The site on this PedN-like acyl carrier protein from Profftella posed a mixed chemical problem. A mostly helical patch of valine, isoleucine, methionine and leucine lay among lysines and a glutamate, so a binder had to cover nonpolar surface while accommodating both signs of charge.

Target: MTKNNIFNVIKKNILDTLPKISPHIISYEKKLVDLGANSVDRIEIIIMSMKDLNIKIPLLNFSKVSTIEDLINVFFAKLN

Starting nanobody: EVQLVESGGGLVQAGGSLRLSCVASGIIIRDHGMAWYRQPPGNERDWVATIIDDDLLYADSVKGRFTVSRDNAKNTLYLQMNSLEPEDTATYYCWDYYERIWGQGTLVTVSS

The predicted pose of the binder on its target:
């Protein structure tokens, strides 16, 4: 599983959770909070991305996630 | 067809307790991420609690007073609500993250 494949899963779930977001502003360096995601939105994005990637990661492991790249790296480490 | 059916709402005095139930069909509740939300009269739906695998999360406003749990044999999600306050008055909904569906809601009214 490549980081770009993981990014595309996260991007889909961001758009499903935050339907007003333009796909073009979603990038590795973007913070979820800067896209308008509150803490509940972030949990939904994480839960759905774990489902789509078919992995289970304790939610504590996401406590330091700020950017989309941070989120990608947590998933990437579990998948590889 | 996936369905979620909430029950257990009613009128209760401040300081009282209620337990809400959400019976699921068409899914195995143990395998899904689930949540409780509430919608106070005239307001937006607010998140209350989430259960996924071994993780339990609560909104700050309910932490220590509300407990989310499951009975896998009955395929039922519960919300135990203690020390109820008038501000807890709302229609309570269960939510399945994977199916992205709501139940019909159950009304809780907390009187002072």
């Amino acid at each position: 599983m490549t980081k770009n494949n993981i990014f595309n899963v996260i991007k889909k779930n961001i758009l499903d959770t935050l339907p007003k977001i333009s796909p073009h502003i979603i990038s590795y360096e973007k913070k979820l909070v800067d896209l308008g995601a509150n803490s509940v939105d972030r949990i939904e994005i994480i839960i759905m991305s774990m489902k789509d990637l078919n992995i289970k990661i304790p939610l504590l492991n996401f406590s330091k996630v700020s950017t989309i790249e941070d989120l990608i790296n947590v998933f990437f480490a579990k998948l590889n | 067809e996936v369905q979620l059916v909430e029950s257990g709402g009613g009128l209760v005095q401040a300081g009282g307790s209620l337990r809400l139930s959400c019976v699921a069909s068409g899914i195995i509740i143990r395998d899904h991420g689930m949540a409780w939300y509430r919608q106070p009269p005239g307001n937006e739906r607010d998140w209350v609690a989430t259960i996924i695998d071994d993780d339990l999360l609560y909104a700050d406003s309910v932490k220590g007073r509300f407990t989310v749990s499951r009975d896998n044999a009955k395929n039922t999600l519960y919300l135990q609500m203690n020390s109820l306050e008038p501000e807890d008055t709302a229609t309570y909904y269960c939510w399945d993250y994977y199916e992205r569906i709501w139940g019909q809601g159950t009304l809780v009214t907390v009187s002072s």

Every structure and binding verdict here was computed, and none was measured. Numbering is sequential along each chain, not by an antibody scheme.

At the start, the binder's CDR2 met target I43, I47, K56 and L59, its CDR3 met target E44, I47 and K51, and its framework W47 rested on target V40. Each mutant was made from and compared with the baseline, the best design up to that point.

## Mutant 1: D55→F

Binder D55 in CDR2 lay against target L59 and hydrogen-bonded to its backbone. D55→F amounted to a large downgrade to predicted binding. No reliable pose emerged, plausibly because a phenylalanine side chain cannot make that hydrogen bond.

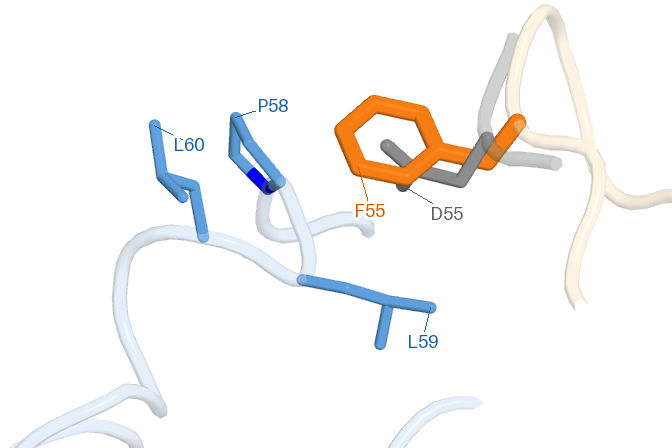
D55→F near target P58, L59 and L60, with the old side chain gray, the new one orange and target residues blue. Each close-up shows one of several predicted models, with close polar atoms joined by dashes; a bond that most other predictions lack is treated as absent in the text.

## Mutant 2: L57→D

Binder L57 in CDR2 contacted target I43 and L59. L57→D versus the baseline in predicted binding: a large advantage to the baseline. The mutant could not be confidently placed, probably reflecting the cost of burying a carboxylate against hydrocarbon.

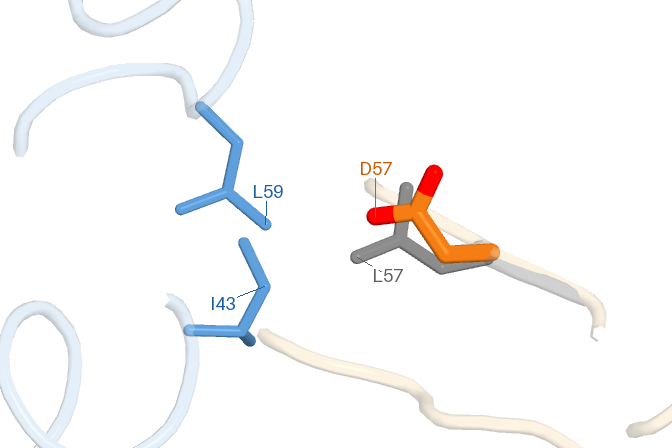
L57→D, overlaid on the earlier design's pose, near target I43 and L59.

## Mutant 3: L57→H

Histidine replaced the same leucine, which had covered target I43 and L59. Modeling suggested that L57→H greatly loosened binding. The pose was again uncertain, hinting that even a largely uncharged polar ring suited this patch poorly.

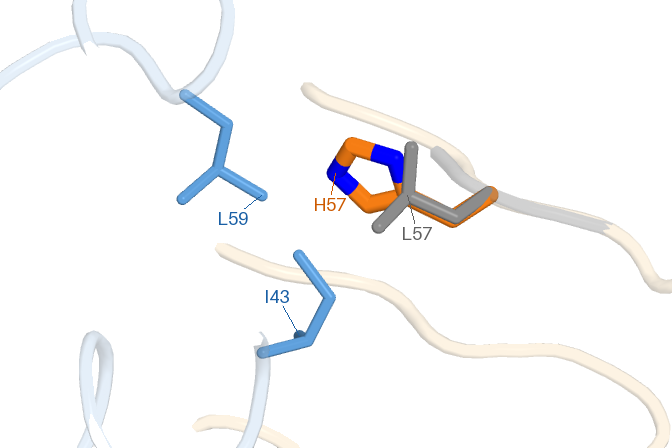
L57→H, overlaid on the earlier design's pose, near target I43 and L59.

## Mutant 4: I52→Y

Binder I52 in CDR2 sat against target I47 and L59. I52→Y counted as an upgrade to predicted binding and entered the baseline. Y52 kept both contacts and added target M50, while binder D53 eased off target K56. The longer aromatic side chain probably covered more nonpolar surface.

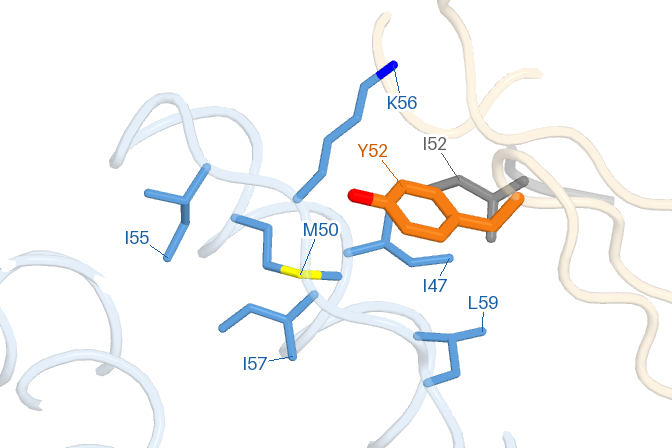
I52→Y among target I47, M50, K56 and L59.

## Mutant 5: D54→L

Binder D54 in CDR2 had no persistent target contact. D54→L versus the baseline in predicted binding: a tie, so D54 stayed. Leucine found no partner either, apparently lying too far away to be buried.

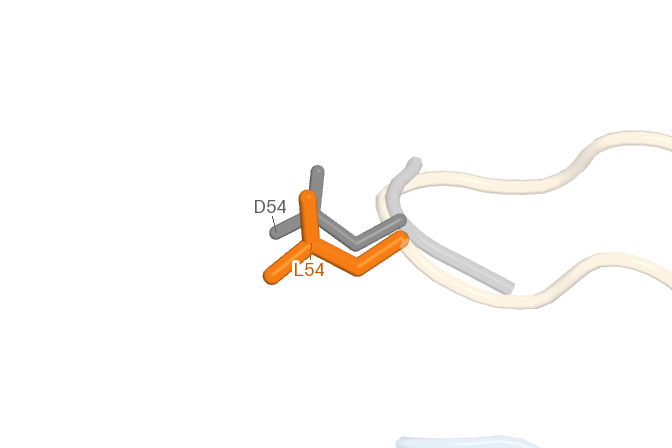
D54→L, with no target residue close enough to draw.

## Mutant 6: Y52→G and L57→V

Binder Y52 covered target I47, M50 and L59, and binder L57 covered target I43 and L59. The modeled complex suggested that Y52→G with L57→V sharply loosened binding. G52 only grazed target L59, V57 kept that contact alone, and binder D53 returned to target K56. Lost hydrophobic coverage was the likely cause, though neither mutation was isolated.

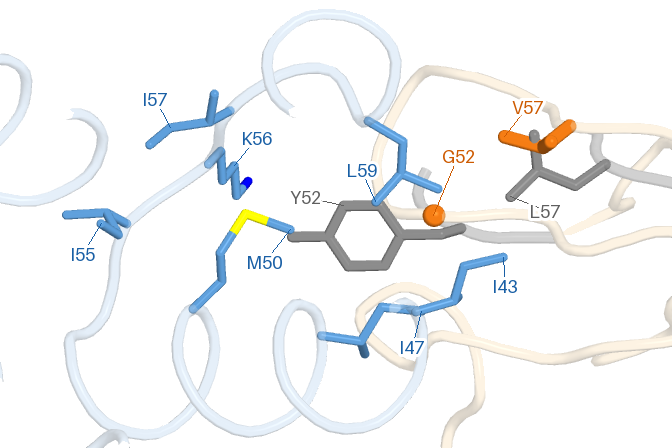
Y52→G and L57→V near target I43, I47, M50 and L59.

## Mutant 7: Y98→E

Binder Y98 in CDR3 leaned on target I47 and K51. Y98→E read as neutral for predicted binding and was not kept. E98 retained only the K51 contact. Binder D31 gained a backbone hydrogen bond with target K56, while binder R100 lost its salt bridge to target E44, met target M48 and approached the like-charged target K12. Gains and losses may have canceled.

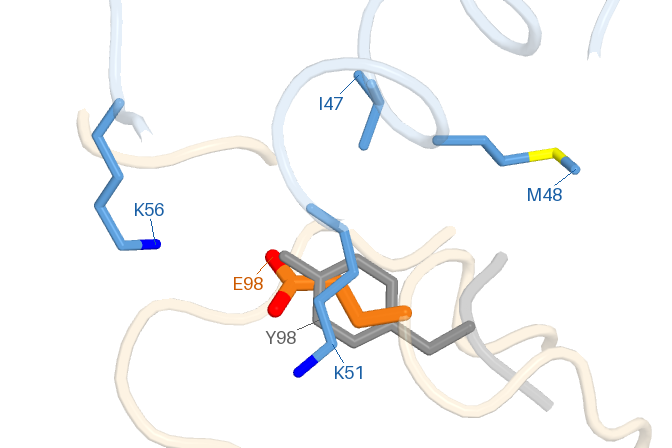
Y98→E near target I47, M48, K51 and K56.

## Mutant 8: T50→Y

Binder T50 in CDR2 just brushed target I43 and I47. T50→Y versus the baseline in predicted binding: a wide advantage to the baseline. No dependable complex resulted, perhaps because the space beside those isoleucines could not hold a ring.

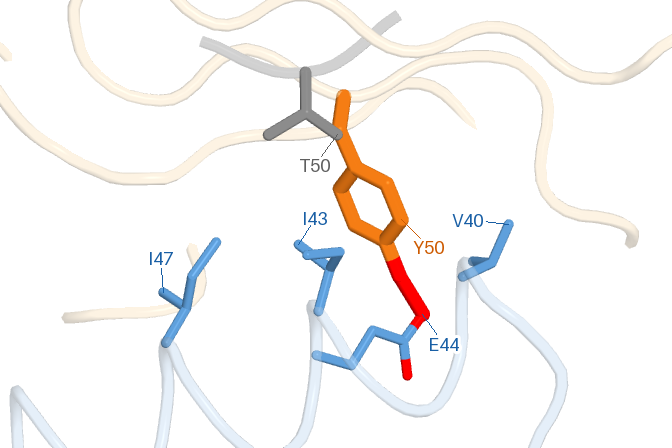
T50→Y near target V40, I43, E44 and I47.

## Mutant 9: D55→Y and R100→F

Binder D55 hydrogen-bonded to the target L59 backbone, while R100 in CDR3 touched target D16 and formed a salt bridge with target E44. Modeling suggested that D55→Y with R100→F severely weakened binding. The pose was unresolved. Losing both polar anchors was a plausible cause, though mutant 1 hinted that an aromatic at binder position 55 could suffice.

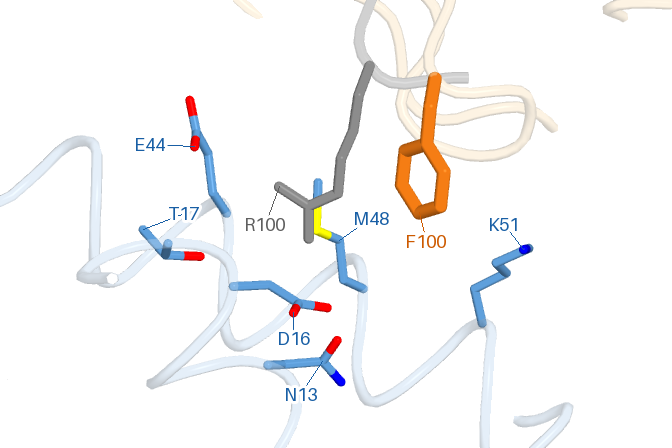
R100→F near target D16, E44, M48 and K51.

## Mutant 10: D53→N

Binder D53 in CDR2 only skimmed target K56. D53→N was a neutral mutation for predicted binding and was dropped. Asparagine made the same glancing contact, suggesting that the charge contributed little in this baseline.

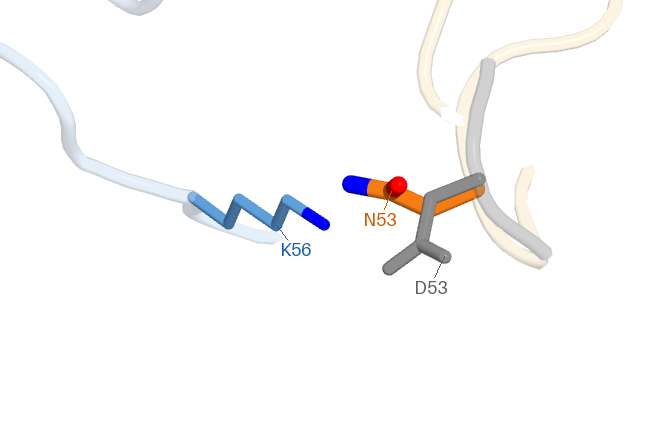
D53→N beside target K56.

## Mutant 11: T50→S and Y98→L

Binder T50 grazed target I43 and I47, and binder Y98 rested on target I47 and K51. T50→S with Y98→L versus the baseline in predicted binding: strongly in the baseline's favor. No trustworthy pose remained. Removing a methyl group and a ring may have thinned the packing, but their effects could not be separated.

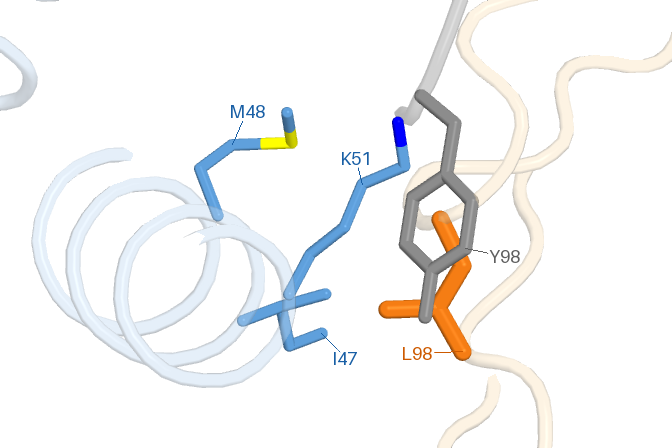
Y98→L near target I47, M48 and K51.

## Mutant 12: Y52→L and L57→W

Binder Y52 spanned target I47, M50 and L59, alongside binder L57 on target I43 and L59. The modeled complex suggested that Y52→L with L57→W loosened binding substantially. L52 reached only target L59, whereas W57 kept both partners. Binder R100 left target E44 and neared the like-charged target K12. These setbacks apparently outweighed a new salt bridge from binder D31 to target K56 and a contact from binder Y97 to target M48.

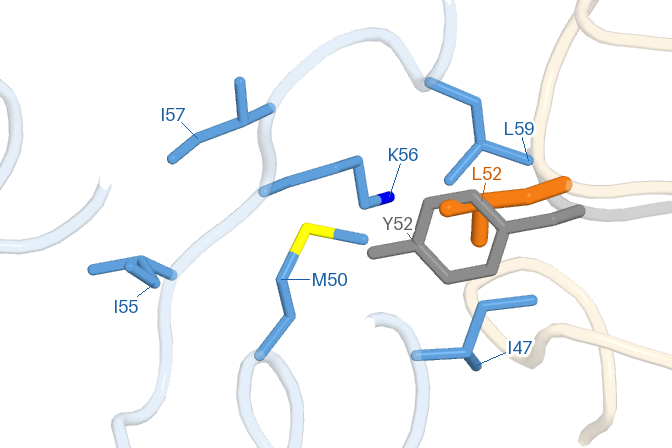
Y52→L among target I47, M50, K56 and L59.

## Mutant 13: I28→D

Binder I28 in CDR1 made no lasting target contact. I28→D came out neutral for predicted binding and was not retained. D28 also stayed clear. Binder D31 gained a salt bridge with target K56, perhaps too exposed to add much.

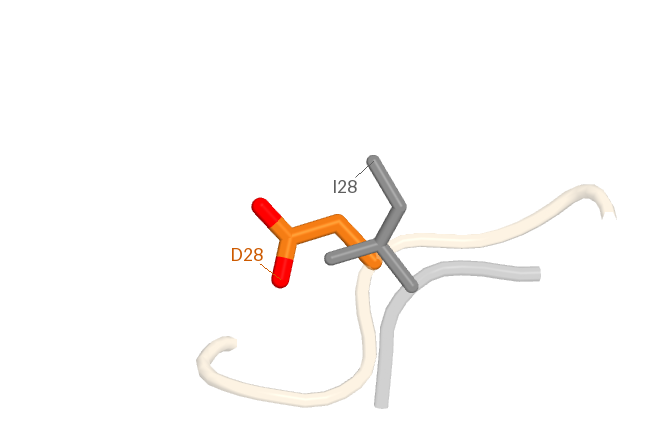
I28→D, with no target residue near enough to show.

## Mutant 14: T50→Q and D55→Y

Binder T50 lightly touched target I43 and I47, and binder D55 held the target L59 backbone. T50→Q with D55→Y versus the baseline in predicted binding: the baseline by a wide margin. The binder's placement was uncertain. A lost hydrogen bond would fit the earlier D55 mutants, although glutamine might also have crowded the interface.

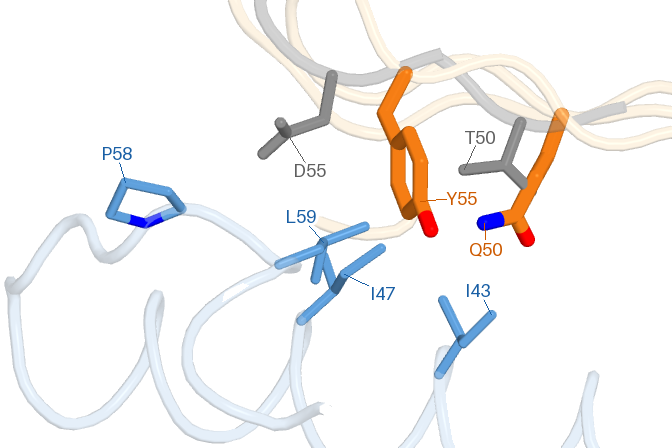
D55→Y and T50→Q near target I43, I47, P58 and L59.

## Mutant 15: Y98→A and R100→G

Binder Y98 contacted target I47 and K51, while binder R100 touched target D16 and paired with target E44. Modeling suggested that Y98→A with R100→G greatly weakened binding. No convincing pose was found, possibly because CDR3 had given up both a broad ring and its positive charge.

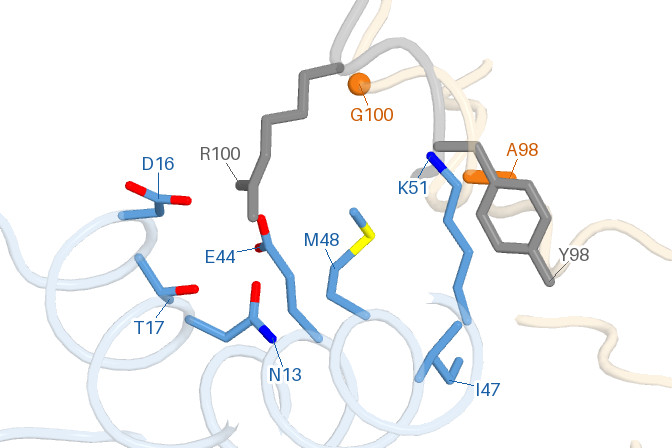
R100→G and Y98→A near target D16, E44, I47 and K51.

## Mutant 16: G33→A and R100→K

Binder G33 in CDR1 had no consistent target contact, while binder R100 lay against target D16 and bridged to target E44. G33→A with R100→K amounted to a large upgrade to predicted binding, and both entered the baseline. A33 now met target I47, and K100 kept the E44 salt bridge without the D16 contact. The methyl group may have filled a small gap, and lysine may have fitted more easily, but neither could be credited alone.

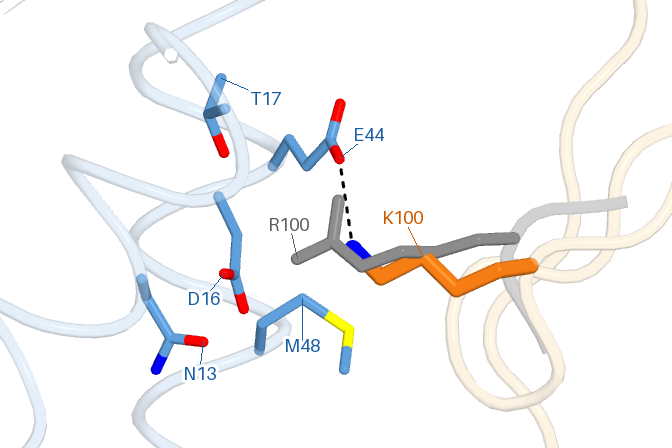
R100→K near target D16, E44 and M48.

## Mutant 17: Y98→E

In this baseline, binder Y98 rested on target M48 and K51. The modeled complex suggested that Y98→E loosened binding sharply, so Y98 stayed. E98 still touched target K51 and formed a salt bridge with it, but lost target M48. An exposed ion pair probably could not replace that nonpolar contact, and the gains elsewhere that had accompanied this mutation in mutant 7 were absent.

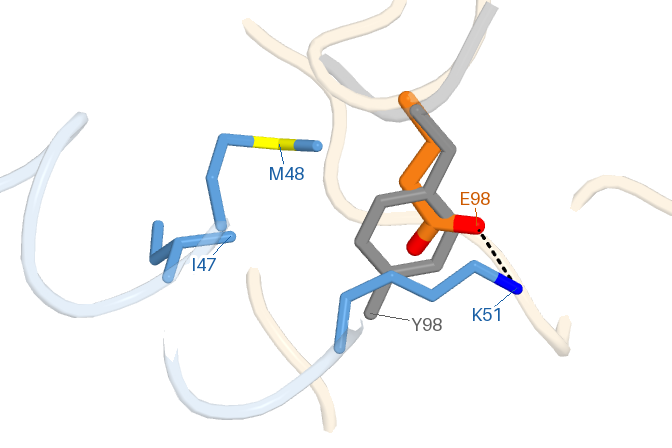
Y98→E near target I47, M48 and K51.

## The resulting design

Mutant 16 was the best overall, carrying G33→A, I52→Y and R100→K. Its predicted binding was far better than the starting nanobody's, and its interface was modeled with confidence.

Final sequence: EVQLVESGGGLVQAGGSLRLSCVASGIIIRDHAMAWYRQPPGNERDWVATIYDDDLLYADSVKGRFTVSRDNAKNTLYLQMNSLEPEDTATYYCWDYYEKIWGQGTLVTVSS

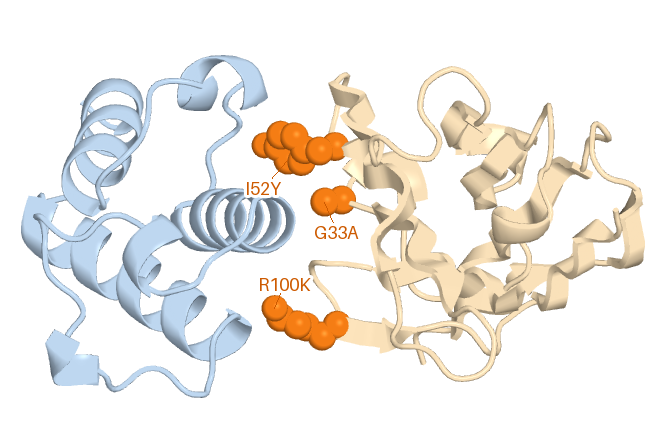
The final complex, with the target pale blue, the binder pale orange and side chains that differ from the start as orange spheres.

## What the target wanted

The predictions favored close nonpolar coverage: tyrosine at binder position 52 over target I47, M50 and L59, and leucine at 57 over target I43 and L59. In the final setting they also preferred tyrosine to glutamate at binder position 98, over target M48 and K51. Binder W47 on target V40 and I43, and binder Y97 on target E44 and I47, completed this surface but were never varied.

The favored polar anchors were binder D55, hydrogen-bonded to the target L59 backbone, and a positive side chain at binder position 100 facing target E44. Lysine there, together with a small alanine at 33 against target I47, fared best.

The predictions disfavored aromatics at binder position 55, polar or charged residues at 57 and a bulky ring at 50, as well as shrinking 52 and 57 together or 98 and 100 together. Mutations at peripheral binder positions 28, 53 and 54 made little predicted difference.